# Fitting an antibody Fv to a PqqD family chaperone

The target was a lasso peptide biosynthesis chaperone of the PqqD family, from Oscillatoriales, possibly represented by a single domain. The binder was an antibody Fv, whose heavy chain (HC) and light chain (LC) were each numbered sequentially, not by an antibody convention.

Target sequence: MITQQSVVTIAPDRLASELEGEMVVLDLKSGAYYGLNEVGTDIWKAIEEPKSVSEVIEIVVTKYDVEKEQCKQDTIALLQELEATGLIEVKDAAMA

Starting binder: VH: EVKLEESGGGLVQPGGSLKLSCAASGFSVGLYSMSWVRQTPDKRLELVAATFYGGSKTYYPDSVKGRFTISRDRAKNTLYLQMSSLKSEDTAMYYCTRESVIGILPFAYWGQGTLVTVSA VL: DIVMTQSQKFMSTSVGDRVTVTCKASQNVGNKLAWYQQKPGQSPKGLIYSASTRASGVPDRFIGSGSGTDFTLTISNVQSGDLAEYFCQQSSSLPWTFGAGTKLELK

Here is the predicted structure of the unmutated complex.
Amino acid sequence: MITQQSVVTIAPDRLASELEGEMVVLDLKSGAYYGLNEVGTDIWKAIEEPKSVSEVIEIVVTKYDVEKEQCKQDTIALLQELEATGLIEVKDAAMA
Amino acid sequence: EVKLEESGGGLVQPGGSLKLSCAASGFSVGLYSMSWVRQTPDKRLELVAATFYGGSKTYYPDSVKGRFTISRDRAKNTLYLQMSSLKSEDTAMYYCTRESVIGILPFAYWGQGTLVTVSA
Amino acid sequence: DIVMTQSQKFMSTSVGDRVTVTCKASQNVGNKLAWYQQKPGQSPKGLIYSASTRASGVPDRFIGSGSGTDFTLTISNVQSGDLAEYFCQQSSSLPWTFGAGTKLELK
Repeated sequence: MITQQSVVTIAPDRLASELEGEMVVLDLKSGAYYGLNEVGTDIWKAIEEPKSVSEVIEIVVTKYDVEKEQCKQDTIALLQELEATGLIEVKDAAMA
Repeated sequence: EVKLEESGGGLVQPGGSLKLSCAASGFSVGLYSMSWVRQTPDKRLELVAATFYGGSKTYYPDSVKGRFTISRDRAKNTLYLQMSSLKSEDTAMYYCTRESVIGILPFAYWGQGTLVTVSA
Repeated sequence: DIVMTQSQKFMSTSVGDRVTVTCKASQNVGNKLAWYQQKPGQSPKGLIYSASTRASGVPDRFIGSGSGTDFTLTISNVQSGDLAEYFCQQSSSLPWTFGAGTKLELK
């Protein structure tokens, strides 16, 4: 249900810090720690302010010099993984 | 679901060449660090090539540097290992691997492997 | 290269026991330590990352601990399905290296 018009934000009660080039996220409610890979870290930093999925895709495309259509699919899949883990929230623009 | 399927292994003479393939599904090879890890007959595991996401960086240990090349074909969603100047000590099961996004596990997903035997 | 040493090649156990697999790094690797399980005829499977964090779907009876150079994997209440080879692996510096493995066998 993630579309390019959806808006992504960091889930509430998450605390992040960068340690030796890797982002580590603490879920304050569960006490769970999560490490993010380099792309996940860049997305996390980008959505410190809420952003549309299309804005996130643009950031990834620009930084990683990847093919545009493939990058859209990959970014959506990465965001779905982050949402499923509970690290981000997604608001579907179509559901006003 | 993430799947990795290796192919291209076989019997080859010393000095020979092989190209291994790893067909990926459930993700794009372009956005994840991926590696080839081999397991020798004595069961020891060894990283033999890594490519980091975006494709700009690669790593090879000294044992294979200059002989092995890792590459991706984003259109076919496939990772490759080009092996040349093969030696008997390169005999192993070769696994294609992908990192996790979450959990910082560099070898989170593994294929079933493809066997390379280097023998006269 | 960082050498990962698993001093026990084989360990015998019984169902319901507690076993501890050890791993020593030749240099400080902080918490950049993973454990993998490999059952006969299968590919390795990640169990523990960051020294002590269980991968998704891994039972609570698998407990990783340690930091720096000395690490352990403890398996409490051993099940028959835990009979496998266990490898430690450091990701502190390239090349990422593995221990030689510890094979857990049922008595």

The site on the target spanned strands bearing E22, V24 and A32 to L36, loops bearing N37, Y64 to E67 and L87, and helices that mixed acidic residues such as E38, D42, D74 and E81 with hydrophobic ones such as V39, L78 and L82.

All structures and binding outcomes here came from computation, not experiment. Each design was made from the running best and compared with it, beginning with the starting binder, which could not be placed reliably on the target.

## Design 1: HC E99L

The model indicated that HC E99L weakened the interface. The substitution exchanged a carboxylate in CDR-H3 for a hydrophobic side chain. Neither version had a dependable pose, so contacts could not explain the result. The starting binder remained the running best.

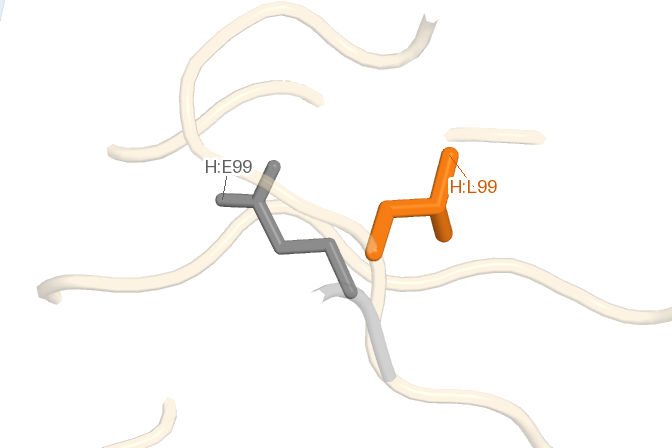
HC E99L, with the old binder laid onto the new pose, the old side chain gray and the new orange, and no target residue (blue in the close-ups) near enough to draw. Here and below, any dashes link polar atoms that lie close in one sampled model; the description keeps to bonds found in a majority of the models.

## Design 2: HC Y53P

Carrying HC Y53P, the binder was predicted to attach far more firmly. A well-defined pose emerged, with the proline in CDR-H2 resting against target Y64. Proline restricts the backbone and pairs well with aromatic rings, so it may have shaped the loop while removing awkward bulk, although the old tyrosine's contacts were unknown. This design became the running best.

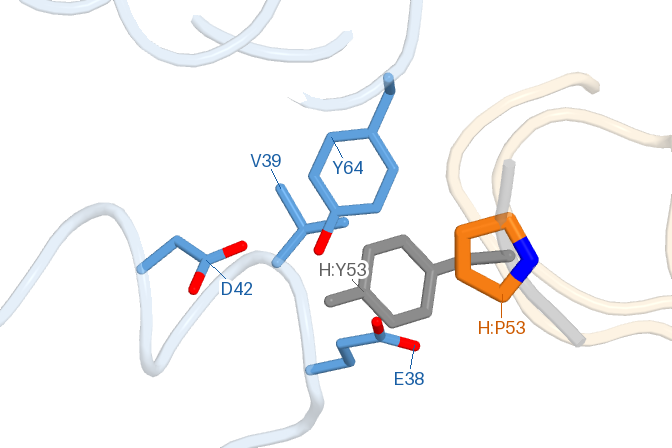
HC Y53P beside target E38, V39, D42 and Y64.

## Design 3: HC R98I

For HC R98I, predicted binding was lower. Neither residue at this CDR-H3 position touched the target consistently. Elsewhere, HC Y32 lost target L78 and HC I102 lost target L87, while HC L31 gained target V60 and HC I104 gained target L36. The arginine may therefore have acted indirectly, by supporting the loops, and it was retained.

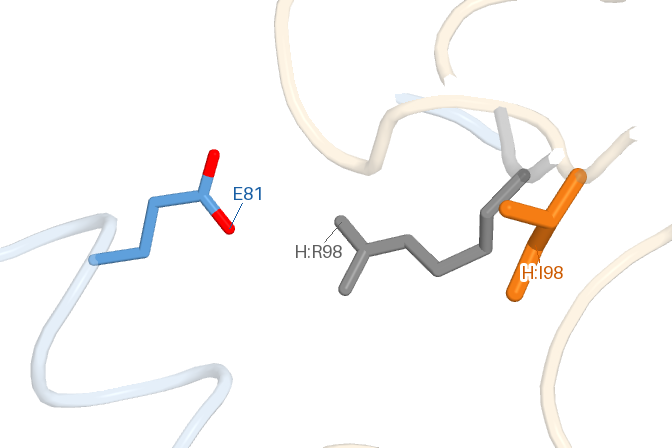
HC R98I near target E81.

## Design 4: HC L31T and HC S100T

HC L31T with HC S100T was rated by the model as probably a far worse binder. In CDR-H1, L31 had nestled against target Y64, V66 and D74, whereas S100 in CDR-H3 had only grazed target N37. The variant had no reliable pose. Losing leucine's hydrophobic packing was a plausible cause, but neither substitution was tested alone. Both were discarded.

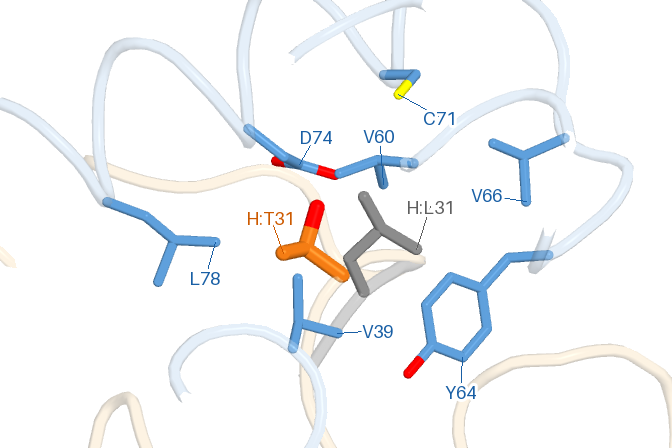
HC L31T, with the variant laid onto the earlier pose, among target residues including V39, Y64, V66 and D74.

## Design 5: HC I102V

According to the model, HC I102V left the interface about as strong. The CDR-H3 isoleucine had lain against target Y34, E81, L82, T85 and L87. The shorter valine kept only Y34 and L87, while HC L31 picked up target V60. This largely hydrophobic patch apparently tolerated a smaller branched residue. The running best kept isoleucine.

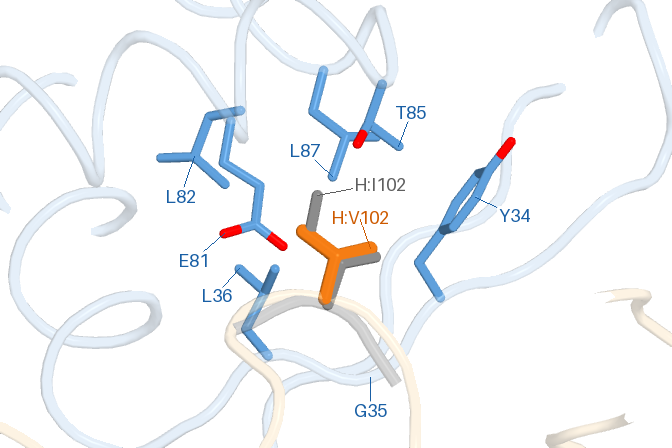
HC I102V facing target Y34, E81, L82, T85 and L87.

## Design 6: HC G103F

With HC G103F, the binder was expected to hold with about equal firmness. This CDR-H3 residue kept its backbone hydrogen bond to the backbone of target G35, and the new ring met target Y34. HC I104 gained target L36, but HC I102 lost target L87. The backbone bond may have mattered more than the side chain. Glycine stayed.

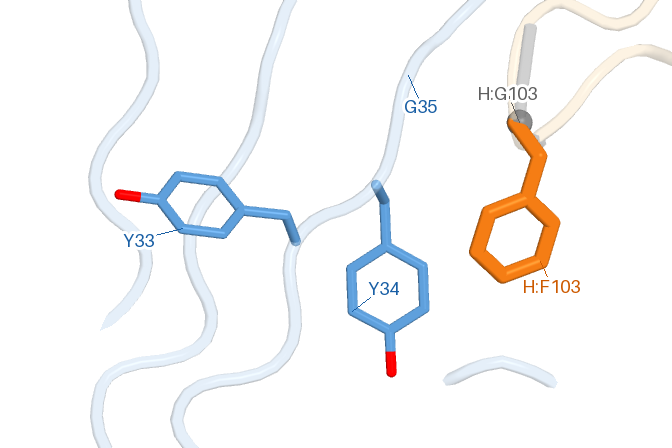
HC G103F alongside target Y33, Y34 and G35.

## Design 7: HC G30D

For HC G30D, computed binding was essentially steady. The CDR-H1 glycine had made no lasting contact. Aspartate reached target V66, while HC I102 lost target L87. Valine offers a carboxylate no complementary charge, which may explain why the new contact brought no net benefit. The substitution was not kept.

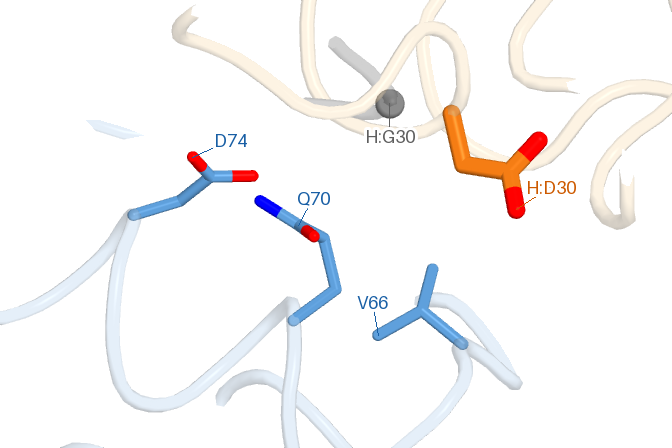
HC G30D near target V66, Q70 and D74.

## Design 8: HC I104F and LC N31W

The prediction marked HC I104F with LC N31W as probably a better binder. In CDR-H3, phenylalanine preserved isoleucine's contacts with target E22 and G35 and added V24. In CDR-L1, tryptophan lay against target Y33, where asparagine had found no regular partner. HC I102 lost target L87. Larger rings plausibly covered the strands better, though this design could not separate their contributions. Both entered the running best.

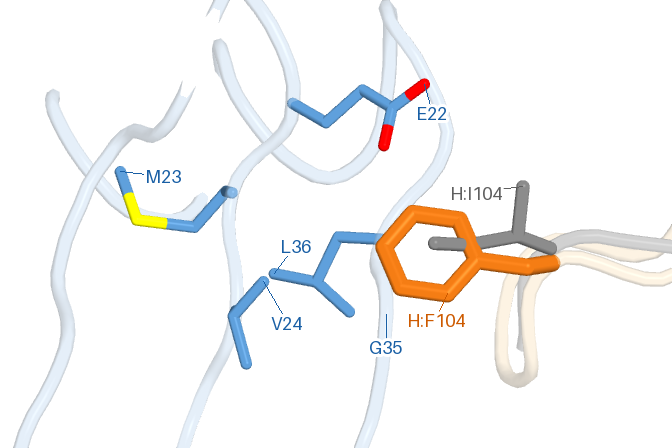
HC I104F beside target E22, V24 and G35.

## Design 9: HC F104M

In the model, HC F104M left the strength of the interface largely intact. Methionine retained target G35 but gave up E22 and V24. The ring thus seemed dispensable, hinting that LC W31 had contributed to the preceding gain. The running best kept phenylalanine.

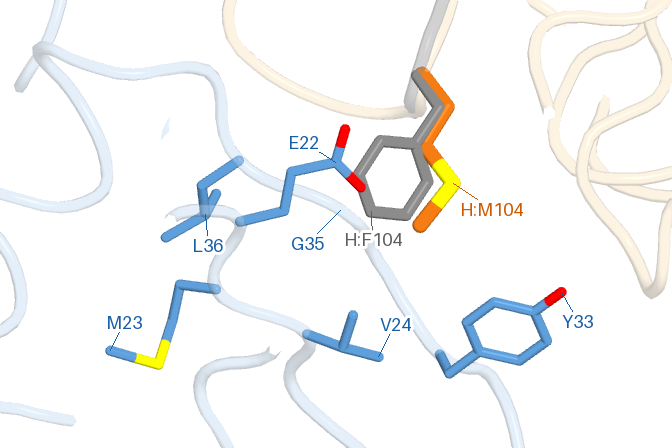
HC F104M with target E22, V24, Y33 and G35.

## Design 10: HC P53H

Carrying HC P53H, the binder was predicted to attach less firmly. Histidine touched target E38 and Y64, as proline had, and even added a hydrogen bond to E38. The contacts alone did not explain the loss; proline's backbone restraint or compact shape may have been worth more than the bond. Proline was retained.

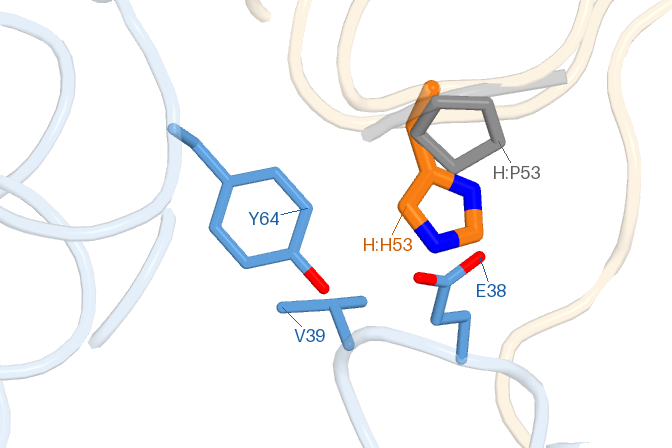
HC P53H beside target E38, V39 and Y64.

## Design 11: HC F104R

For HC F104R, modelled binding held about level. Arginine stayed against target E22 and G35, lost V24 and formed a salt bridge with E22. The cost of stripping water from the charges may have offset their attraction. The running best was unchanged.

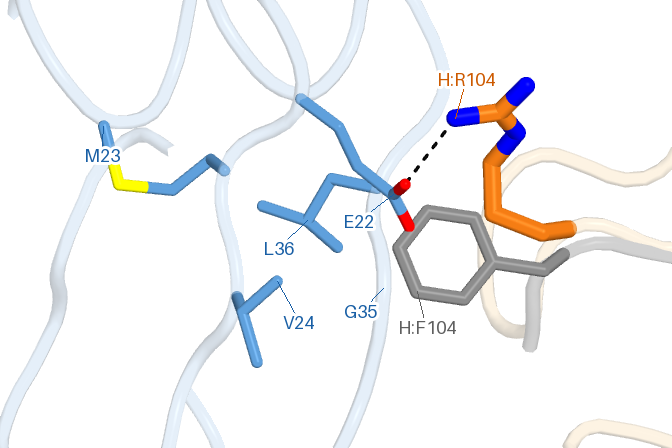
HC F104R near target E22, V24 and G35.

## Design 12: HC P53H and LC T53N

HC P53H with LC T53N was assessed computationally as probably a worse binder. Histidine again kept proline's contacts with target E38 and Y64 and hydrogen-bonded to E38. In CDR-L2, threonine had made no persistent contact, whereas asparagine hydrogen-bonded to the backbone of target Y33. Since HC P53H had been unfavorable alone, the asparagine apparently did not make up for it. Neither was carried forward from this design.

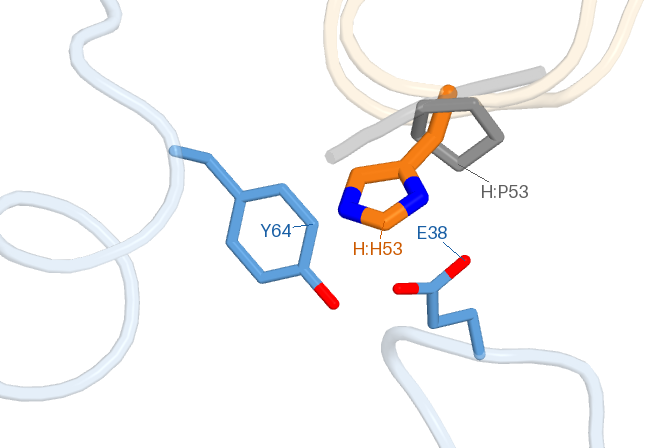
HC P53H with target E38 and Y64.

## Design 13: HC Y32N and HC F104I

The model found that HC Y32N with HC F104I weakened the interface. The CDR-H1 tyrosine had brushed target N37, D74 and L78, but asparagine brushed only N37. Isoleucine kept target E22 and G35 and lost V24.

The pose also shifted. HC S28 traded its backbone hydrogen bond to target D74 for packing, HC R74 met target Q70, and HC R98 formed a salt bridge with target E81. Meanwhile, HC L31 left target Y64 and HC P53 left target E38. Given the tolerance seen at HC 104, the tyrosine may have helped seat the binder, but its effect was not isolated. Both substitutions were dropped.

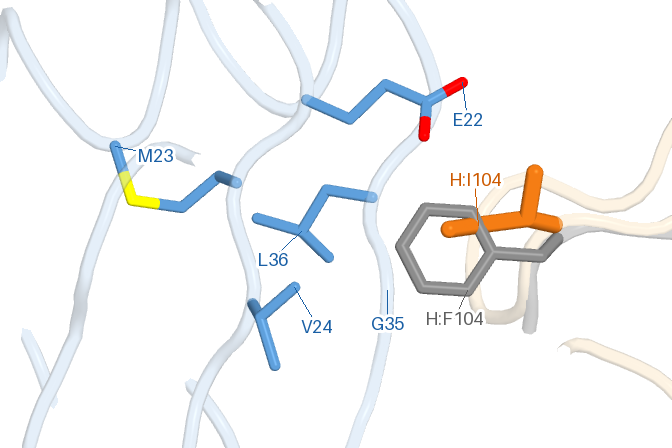
HC F104I beside target E22, V24 and G35.

## Design 14: HC G54K

Bearing HC G54K, the binder was expected to attach more firmly. The CDR-H2 glycine had scarcely reached target E38 and Y64. Lysine lay against both and formed salt bridges with target E38 and D42. Its long hydrocarbon stem and positive tip seemed to suit this aromatic and acidic surface, despite the like charge of nearby target K63. This design became the running best.

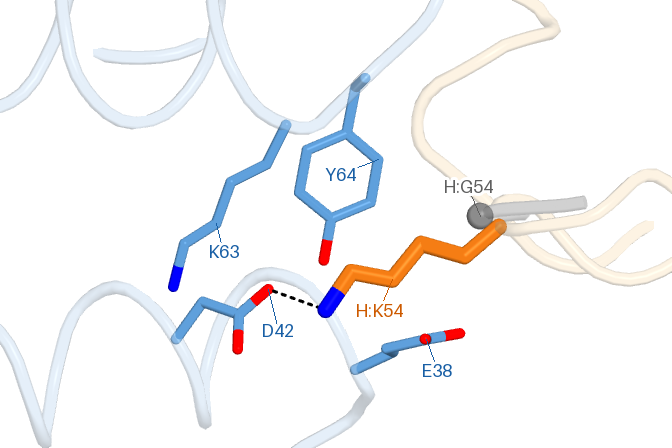
HC G54K among target E38, D42, K63 and Y64.

## Design 15: HC F104P and LC T53N

For HC F104P with LC T53N, predicted binding was higher. Where phenylalanine had covered target E22, V24 and G35, proline only skimmed E22 and G35. The asparagine again supplied a hydrogen bond to the backbone of target Y33 that threonine had lacked, and framework residue LC Y49 gained contact with target Y34. Better LC engagement, a stiffer CDR-H3 or both could have accounted for the gain. Both substitutions were kept.

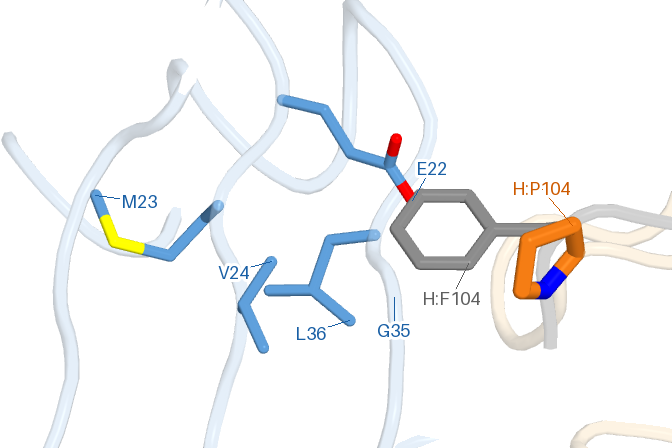
HC F104P near target E22, V24 and G35.

## What the target asked of a binder

Design 15 was the overall best. It carried HC Y53P, HC G54K, HC I104P, LC N31W and LC T53N, had a confidently modelled interface, and was predicted to bind far better than the start.

Final binder: VH: EVKLEESGGGLVQPGGSLKLSCAASGFSVGLYSMSWVRQTPDKRLELVAATFPKGSKTYYPDSVKGRFTISRDRAKNTLYLQMSSLKSEDTAMYYCTRESVIGPLPFAYWGQGTLVTVSA VL: DIVMTQSQKFMSTSVGDRVTVTCKASQNVGWKLAWYQQKPGQSPKGLIYSASNRASGVPDRFIGSGSGTDFTLTISNVQSGDLAEYFCQQSSSLPWTFGAGTKLELK

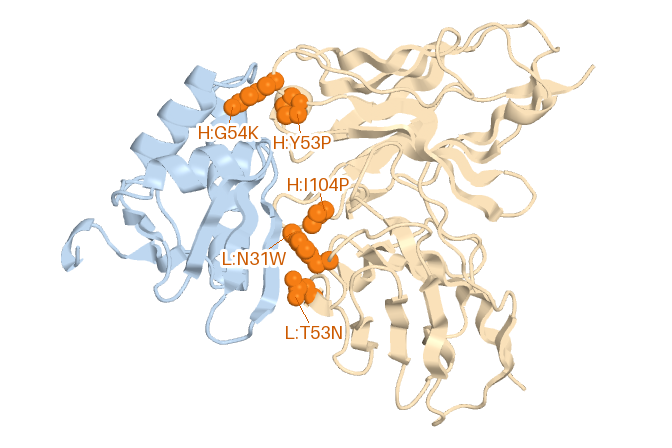
The whole final complex, with the target pale blue, the binder pale orange and the side chains that differ from the start as orange spheres.

Around target Y64, the predictions favored a compact proline at HC 53 and a lysine at HC 54 reaching toward acidic target E38 and D42. Hydrophobic HC L31 sat against target V39, Y64, V66 and D74. Nearby, HC S28 hydrogen-bonded to target D74 and HC R74 formed a salt bridge with target D65.

In the favored CDR-H3, the backbones of HC V101 and G103 paired with those of target N37 and G35, respectively. HC E99 hydrogen-bonded to target N37, perhaps explaining why leucine had fared worse there. Either isoleucine or valine served at HC 102, and HC 104 accepted varied chemistry.

Along the strands, the preferred design placed aromatic LC W31 against target V24 and Y34, and LC Y49 against target Y34. Polar LC S50 and N53 bonded to the backbone of target Y33, and LC K32 paired with target E22. Neither LC substitution was tested alone.

The predictions disfavored tyrosine or histidine at HC 53, the hydrophobic replacements tried at HC R98 and E99, and the pairs HC L31T with S100T and HC Y32N with F104I. An added hydrogen bond, salt bridge or ring contact did not by itself ensure better predicted binding.